Target: RidA family protein, from Dehalococcoidia bacterium (the sequence may be one domain of it).

Target sequence: MGKKKLILSDKLPPMRKGMTYSHAIKVGNTIYVSGQVARDKEYRICHKRDFLGQIEMVFQNIKDVLEVADATMQDVVKLNFFCRHLWDLRLMGPAFEKYFGDHVPTMTAVEIVQLWHPHILVECEAVAVVGEDQVIIDGKEKKGVNYGKPYKVPGEAFRFDSD

Starting binder, the first incumbent: MKKPKKLKTEDGSTVYEAENDNYIVYLKEFKNDDGKDKSILVIYDKKKSKYSGGKLDPLLKQLTDEEIEEVNKIMKEYGFKVSLKRS

Here is the predicted structure of the unmutated complex.
């Protein structure tokens, strides 16, 4: 019988009356983290108009939730970003390196019309899986290979078509 | 003077991009909660494959004097009105 474990802690913002979402739920080795925004423990929106401050706080909030669930940012397998201004993501490199190091989760990023509050520039949700790393290269499993090392071409940051 | 690449969303928000052989420099200008002009500056070092960035004072601590000089040269060449200065 599978179990769904609600993740609660005094280290996380308190659940408020009428609140319709949980910070995280763990199912087996998988942790579903609700979308995080740049809010403090008192649910105040921080770093208004400051994308870099917001994305750092978003990643810190994800990290805080994962730590309560005995997981790390290295366990993250999927990130979904919801951005008021999609090109702001070009600014996230320093925060991403700080929180994920060489680990590269799968990723989706979209530009959206509105988030919960007009001062929120970015929301990010995460899925984490606690387990051993493996790499598949050309259909072959490579045990003991750290897949947290991204492919890096010298002189390139994240870019689509250069036309 | 070179023209930076302007990465614009439909609502007018803009990130400027400039580069040379060694660095890519991203700039966003905005007003904080108090209405004061602020900048976000993010630097990608192509040789090290490494990002540096943030508010200007913390960024100065992440960079050597040589790196500051080269980034300032790129920004001046592209007409950015921001510079990195130790004080």
């Amino acid at each position: 019988m599978g179990k769904k474990k609600l993740i609660l802690s005094d280290k996380l913002p308190p659940m408020r009356k009428g609140m319709t979402y949980s910070h995280a739920i763990k199912v087996g080795n998988t942790i579903y983290v609700s979308g995080q925004v740049a809010r403090d423990k008192e649910y105040r929106i921080c770093h208004k108009r400051d994308f870099l401050g917001q994305i750092e706080m978003v990643f810190q909030n994800i990290k805080d939730v994962l730590e309560v669930a005995d997981a790390t940012m290295q366990d993250v397998v999927k990130l979904n970003f919801f951005c008021r201004h999609l090109w702001d993501l070009r600014l996230m490199g320093p925060a991403f390196e700080k929180y994920f190091g060489d680990h590269v989760p799968t990723m989706t990023a979209v530009e959206i019309v509105q988030l919960w509050h007009p001062h929120i520039l970015v929301e990010c949700e995460a899925v984490a899986v606690v387990g051993e790393d493996q790499v598949i290269i050309d259909g072959k499993e490579k045990k003991g290979v750290n897949y947290g090392k991204p492919y890096k071409v010298p002189g390139e940051a994240f870019r689509f078509d250069s036309d | 003077m070179k023209k930076p690449k302007k990465l614009k969303t439909e609502d007018g928000s803009t990130v400027y991009e400039a580069e040379n052989d060694n660095y890519i420099v991203y700039l966003k200008e905005f007003k904080n909660d108090d209405g004061k002009d602020k900048s976000i500056l993010v630097i990608y070092d192509k040789k090290k494959s490494k990002y540096s960035g943030g508010k200007l004072d913390p960024l100065l601590k992440q960079l050597t004097d040589e790196e500051i000089e080269e980034v300032n040269k790129i920004m001046k060449e592209y007409g950015f009105k921001v510079s990195l200065k130790r004080s």

Every structure and every effect of a sequence change described here is computed, read from how a structure prediction model rates the interface, and none has been measured.

### Trial 1: N32M, Y44L and S52P

The first candidate carries three swaps in the binder: N32M on strand 3, Y44L on strand 4 and S52P on strand 5. Does it bind better than the incumbent?

Prediction: predicted affinity is much lower, and the incumbent stays. In the incumbent, Tyr44 rests against the target's Gly155, Glu156 and Ala157, and its side chain hydrogen-bonds to the backbone of Glu156. Asn32 bonds to the target's Arg49 through its own backbone, and Ser52 only grazes Pro94. The model settles on no reliable placement for the candidate, so its new contacts can't be read. Proline fits poorly inside a β-strand, which may contribute, but the three swaps can't be separated.

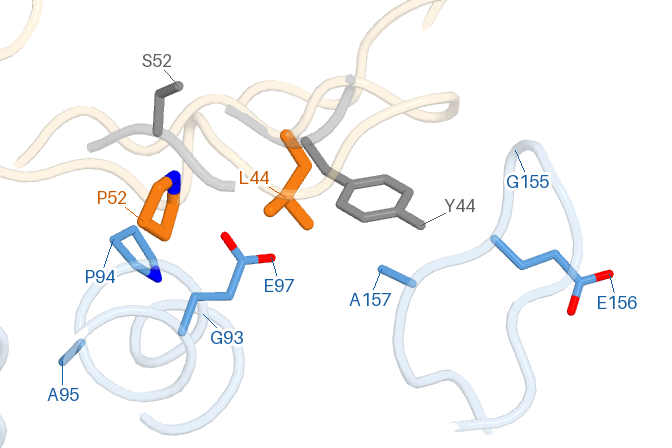
Close-up of Y44L and S52P laid onto the earlier design's pose, near the target's Gly93, Pro94, Glu97 and Gly155 to Ala157, with the old side chains gray, the new ones orange and the target's residues blue. Each close-up shows one of several predicted models, with close polar atoms joined by dashes; only those that persist from model to model count as bonds in the text.

### Trial 2: L7M, F30E and K50R

Three binder strands change at once: L7M on strand 1, F30E on strand 3 and K50R on strand 5. One swap trades an aromatic ring for a negative charge, while the other two are milder. What happens to binding?

Prediction: the candidate comes out behind, so the incumbent is kept. Before the swaps, Leu7 lies against the target's Trp87 and Arg90, Phe30 covers Arg49 and Asp50, and Lys50 makes only slight contact with Glu97. Afterwards the pose is too uncertain to interpret. Glu30 would bring a negative charge near Asp50, a plausible problem, though the result belongs to all three swaps together.

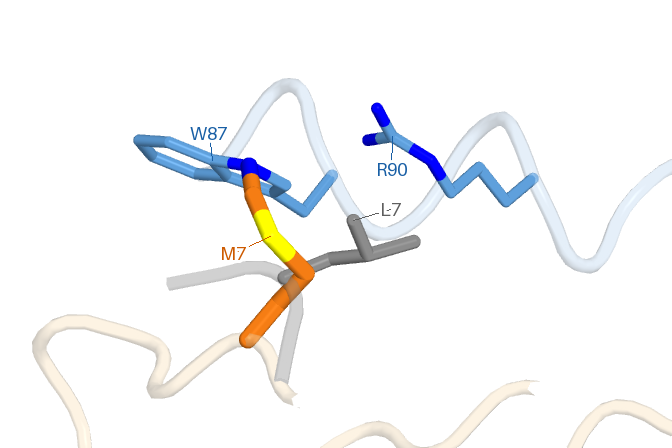
Close-up of L7M beside the target's Trp87 and Arg90.

### Trial 3: G54Q

On strand 5 of the binder, G54Q replaces the smallest residue with a longer, polar one. Is there room for it?

Prediction: this single swap is predicted to be deleterious, and the incumbent remains in place. Gly54 has only slight contact with the target's Leu52, so little direct contact is at stake. The candidate's own placement is unreliable, so no new contact explains the result. One inference is that the added bulk is hard to accommodate here.

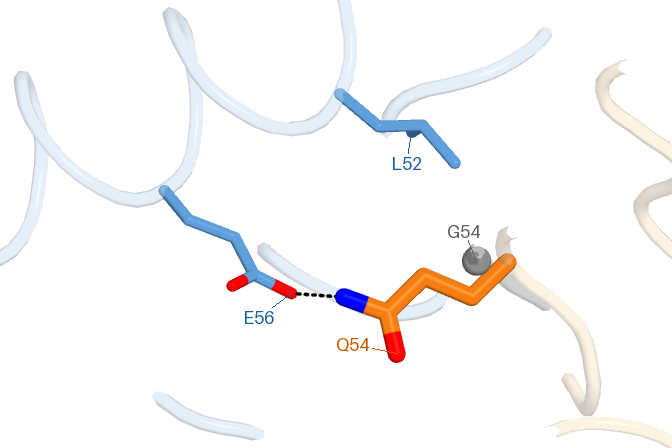
Close-up of G54Q near the target's Leu52 and Glu56.

### Trial 4: T9R

Strand 1 of the binder holds a small polar threonine at position 9. T9R makes it long and positively charged. Does the incumbent gain from that?

Prediction: predicted binding is stronger, and the candidate becomes the new incumbent. Thr9 touches the target's His85 and Glu111. Arg9 keeps the contact with His85 and adds a salt bridge to Asp88, so the likely reason is the new pairing of opposite charges. Nearby, Leu7 loses its contacts with Trp87 and Arg90, Tyr26 gains one with Trp87, and the binder's Lys5 no longer sits close to the like-charged Arg90.

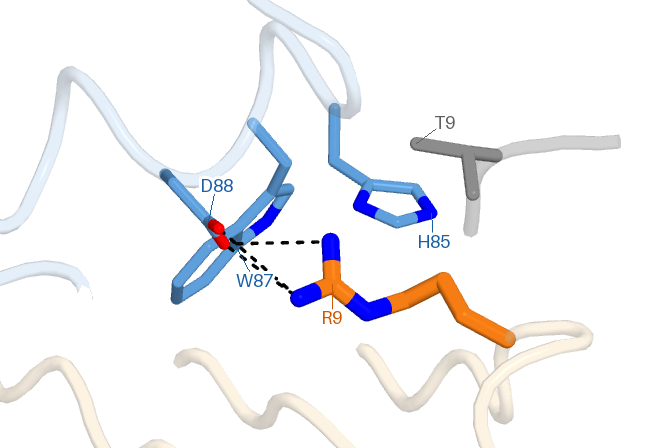
Close-up of T9R, with the old binder laid onto the new pose, beside the target's His85, Trp87 and Asp88.

### Trial 5: K28Y, F30Y and E67D

Starting from the incumbent with Arg9, this candidate puts tyrosine at two strand 3 positions, K28Y and F30Y, and makes the small acidic swap E67D on helix 2. Do the extra tyrosines help?

Prediction: the swaps are predicted to weaken binding severely, and they are dropped. Lys28 forms a salt bridge with the target's Asp88 and also lies against Leu91, while Phe30 covers Arg49 and Asp50. Glu67 has no steady contact with the target. With no trustworthy pose for the candidate, the new contacts stay unknown. Tyr28 lacks the positive charge that pairs with Asp88, which may be part of the cause, but F30Y and E67D are present too.

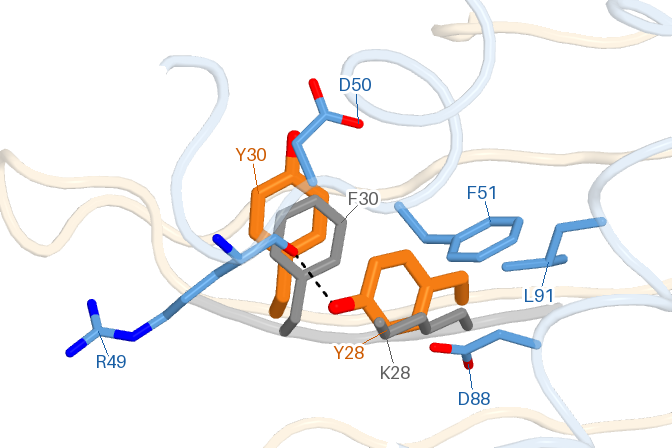
Close-up of K28Y and F30Y near the target's Arg49, Asp50, Phe51, Asp88 and Leu91.

### Trial 6: Y51W

One aromatic residue replaces another in Y51W, on strand 5 of the binder. Does a larger ring change anything?

Prediction: the swap is predicted to be neutral, and the incumbent is retained. Tyr51 rests against the target's Gly93, Pro94 and Glu97, and its backbone hydrogen-bonds to Glu97. Trp51 keeps all of this and reaches Pro154 and Gly155 as well. Elsewhere, Lys55 loses its salt bridge with Asp50 and Tyr44 its contact with Ala157. Those losses may offset the wider contact.

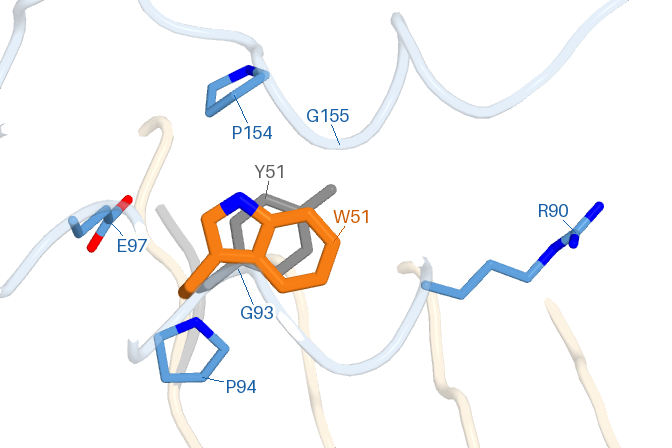
Close-up of Y51W among the target's Arg90, Gly93, Pro94, Glu97, Pro154 and Gly155.

### Trial 7: Y26F, F30S and Y44F

Two tyrosines lose their hydroxyl groups in Y26F on strand 3 and Y44F on strand 4, while F30S swaps a ring on strand 3 for a small polar side chain. Can the binder tolerate all three?

Prediction: predicted binding is far weaker, leaving the incumbent unchanged. In that incumbent, Tyr26 lies against the target's Trp87 and Arg90, Phe30 against Arg49 and Asp50, and Tyr44 against Ala157. The candidate again has no dependable placement. Ser30 is too small to replace the broad surface of phenylalanine, a possible factor, but the trial can't assign the loss to any one swap.

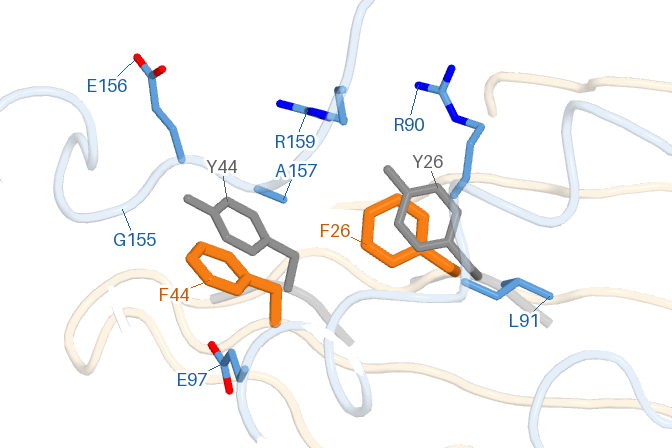
Close-up of Y26F and Y44F with the target's Arg90, Leu91, Glu97, Arg159 and Gly155 to Ala157.

### Trial 8: K5Y, L7K and Y51W

Two swaps fall on strand 1 of the binder: K5Y replaces a charge with an aromatic ring, and L7K replaces a greasy side chain with a charge. Y51W, on strand 5, joins them. How does the combination fare?

Prediction: the candidate comes out ahead, and all three swaps are carried forward in the new incumbent. Tyr5 now rests against the target's Trp87, where Lys5 had no steady contact. Position 7 has none before or after. Trp51 keeps the contacts of Tyr51 and adds Gly155 and Phe158. Since Y51W alone was neutral against this same incumbent, it is unlikely to explain the gain by itself. The new aromatic contact at Trp87 is a reasonable candidate cause, but K5Y is never tested alone.

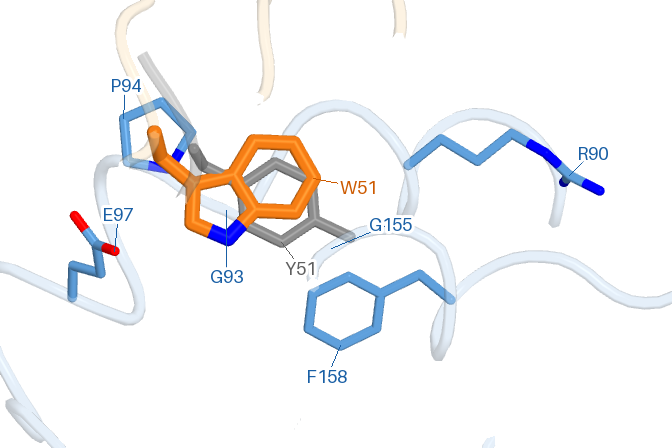
Close-up of Y51W near the target's Arg90, Gly93, Pro94, Glu97, Gly155 and Phe158.

### Trial 9: K55Y

K55Y, on strand 5, removes a positive charge and supplies a ring with a hydroxyl group. Is that a good exchange?

Prediction: the swap is predicted to be beneficial, and Tyr55 joins the incumbent. Lys55 has a salt bridge with the target's Asp50. Tyr55 replaces it with a hydrogen bond to Asp50, contact with Asp50 and Leu52, and a side-chain hydrogen bond to the backbone of Gly53. The inference is that an aromatic ring with a polar tip uses this patch more fully than a charge alone. Around it, Lys28 gains a bond to the backbone of Arg49, while Asp33 loses its salt bridge with Arg49.

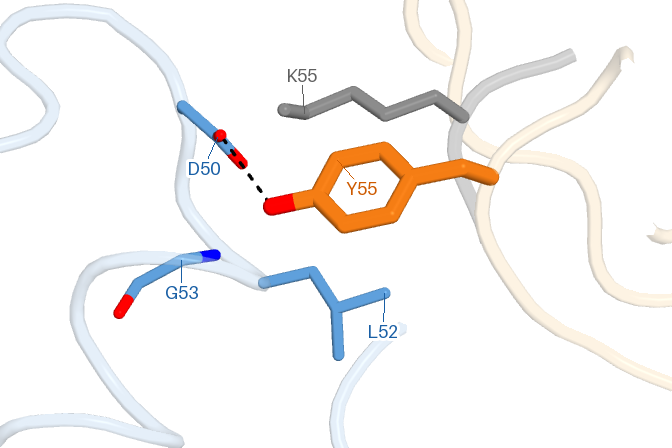
Close-up of K55Y beside the target's Asp50, Leu52 and Gly53.

### Trial 10: I40A

I40A trims a branched, greasy side chain on strand 4 of the binder to a single methyl group. How much does that matter?

Prediction: predicted affinity is far lower, so Ile40 is kept. Ile40 rests against the target's Leu52 and Leu91, whereas Ala40 reaches only Leu52. The most direct reading is that alanine is too small to fill the space by Leu91. Several neighbors shift too: Lys28 loses its bond to the backbone of Arg49, and Asp33 its bond to the backbone of His47.

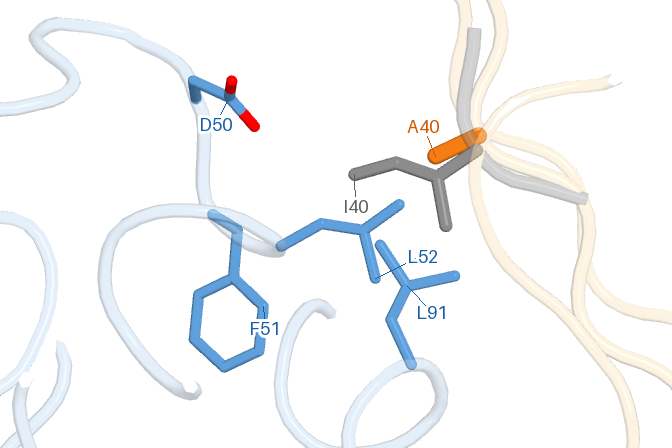
Close-up of I40A near the target's Asp50, Phe51, Leu52 and Leu91.

### Trial 11: R9K

On strand 1, R9K keeps the positive charge but changes the shape that carries it. Is charge enough?

Prediction: the candidate falls far behind, and Arg9 stays in the incumbent. Arg9 lies against the target's His85 and forms a salt bridge with Asp88. Lys9 merely grazes His85, Trp87 and Asp88, with no salt bridge. Its slimmer side chain probably covers less of this surface, so a positive charge by itself does not appear sufficient.

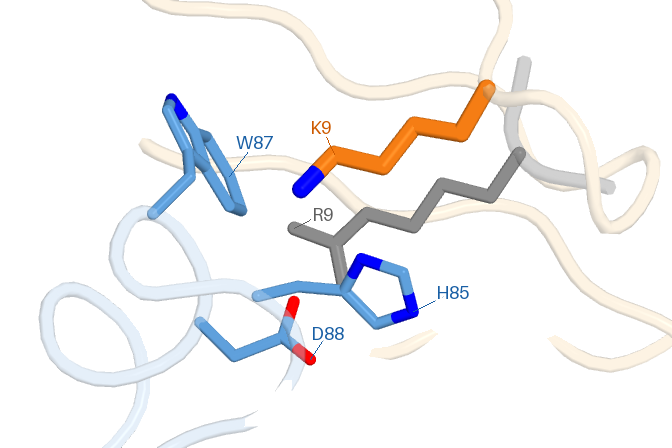
Close-up of R9K beside the target's His85, Trp87 and Asp88.

### Trial 12: R9F, E19F and I40Y

Three aromatic residues enter together: R9F on strand 1, E19F on strand 2 and I40Y on strand 4. Do more rings mean more binding?

Prediction: together they are predicted to weaken binding greatly, and none is adopted. Phe9 touches the target's His85 and Trp87 but gives up the salt bridge with Asp88. Phe19 has no steady contact, where Glu19 had a salt bridge with Arg159. Tyr40 still reaches Leu52 and Leu91, as Ile40 did. The lost charge pairs may contribute, but the trial doesn't show which swap does the damage.

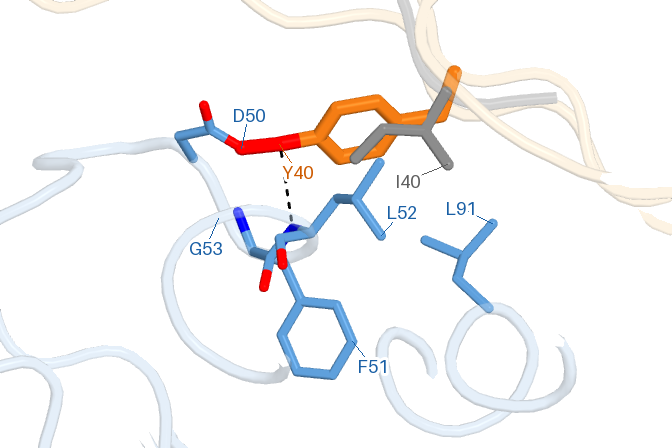
Close-up of I40Y near the target's Leu91 and its stretch from Asp50 to Gly53.

### Trial 13: E19D, K31E and D33Y

E19D shortens an acidic side chain on strand 2, K31E reverses a charge on strand 3, and D33Y puts a ring in the loop that follows. What does the incumbent lose or gain?

Prediction: predicted binding is much weaker, and the incumbent survives intact. Asp19 preserves the salt bridge with the target's Arg159. By contrast, position 31 loses a hydrogen bond from its backbone to Arg49, and position 33 loses side-chain bonds to the backbone of His47 and Lys48. Tyrosine lacks the carboxylate of Asp33, which may matter, but K31E could be equally involved.

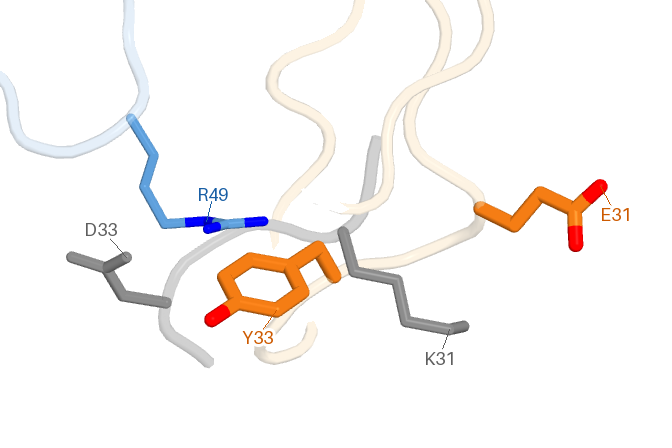
Close-up of K31E and D33Y at the target's Arg49, with the old binder laid onto the new pose.

### Trial 14: D11N

D11N, in the loop between the binder's first two strands, keeps nearly the same size and removes the negative charge. Can so small a swap matter?

Prediction: it is predicted to be strongly deleterious, and Asp11 is retained. Asp11 rests against the target's Arg49, while Asn11 only brushes His85. Loss of a negative charge beside a positive residue is the likely reason. Other contacts move as well, including the loss of Asp33's bond to the backbone of His47.

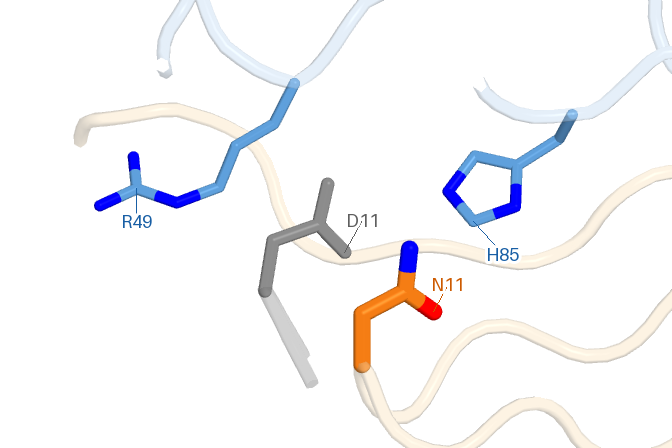
Close-up of D11N near the target's Arg49 and His85.

### Trial 15: W51Y

W51Y returns tyrosine to strand 5, this time with the incumbent's other swaps in place. Is the larger ring needed now?

Prediction: no real difference is predicted in binding, and Trp51 stays. Trp51 lies against the target's Gly93, Pro94, Glu97 and Pro154. Tyr51 touches Gly93, Pro154 and Gly155, and its side chain hydrogen-bonds to Glu97 and to the backbone of Gly93. Polar contacts seem to compensate for the smaller ring.

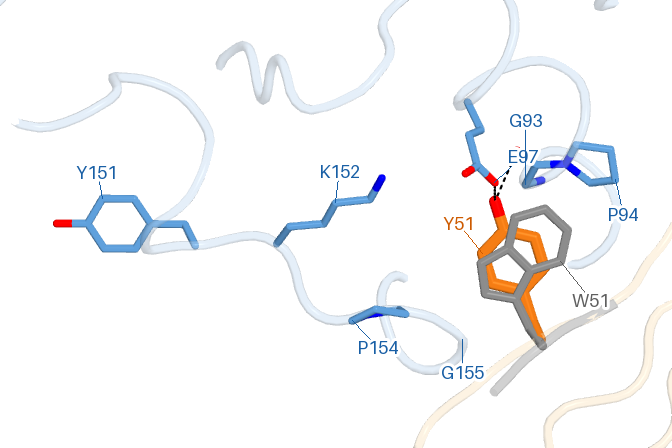
Close-up of W51Y among the target's Gly93, Pro94, Glu97, Tyr151, Lys152, Pro154 and Gly155.

### Trial 16: R9W

R9W exchanges the charged side chain on strand 1 for the largest aromatic one. Does position 9 need its charge?

Prediction: the candidate is level with the incumbent, which keeps Arg9. Trp9 still rests against the target's His85 but has no salt bridge with Asp88. Its large surface may make up for the missing charge. Lys28 also shifts, touching Asp88 and losing its bond to the backbone of Arg49.

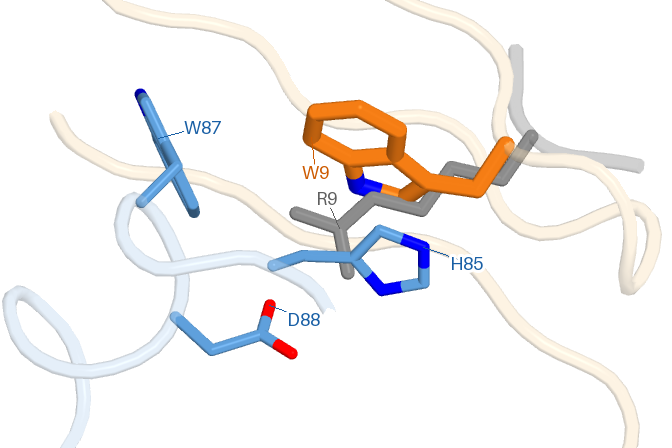
Close-up of R9W beside the target's His85, Trp87 and Asp88.

### The best design

The overall best is the incumbent from trial 9, with K5Y, L7K, T9R, Y51W and K55Y. Its predicted binding is far stronger than that of the starting binder.

Final binder sequence: MKKPYKKKREDGSTVYEAENDNYIVYLKEFKNDDGKDKSILVIYDKKKSKWSGGYLDPLLKQLTDEEIEEVNKIMKEYGFKVSLKRS

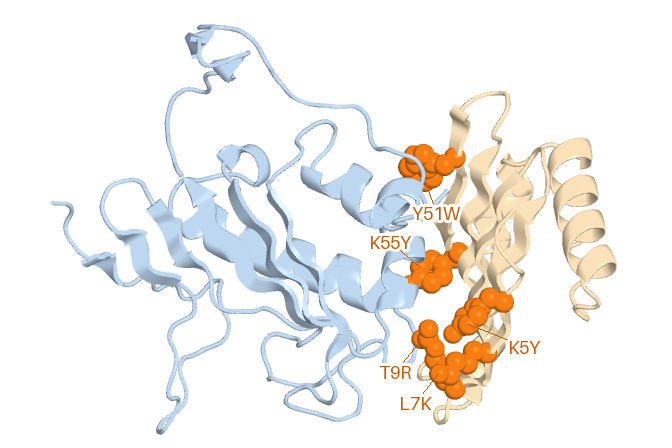
The whole final complex, with the target pale blue, the binder pale orange and the side chains that differ from the start shown as orange spheres.

### What this target wants from a binder

The predictions favor a broad sheet surface with greasy and aromatic side chains at its center and well-placed charges around them. Ile40 is the clearest greasy position: it needs enough bulk to reach the target's Leu52 and Leu91, and alanine is too small. Position 51 wants a large aromatic residue near Gly93 and Pro154, with tyrosine and tryptophan about equal. At position 55, tyrosine is favored over lysine beside Asp50, Leu52 and Gly53.

Position 9 favors arginine or tryptophan against His85. Threonine and lysine do worse, and phenylalanine fails only in company, so it remains unresolved. Asp11 should keep its negative charge near Arg49, and Gly54 is best left small.

Other lessons are less certain. Tyr5 against Trp87 is promising but untested alone. Phe30, Tyr26, Tyr44, Lys28 and Asp33 all contact the target, and every candidate that alters them fares worse, but always with several swaps at once. Until they are separated, the predictions favor leaving these residues alone, and avoiding swaps that shrink a packed side chain or discard a charge with an opposite partner unless the replacement brings strong contacts of its own.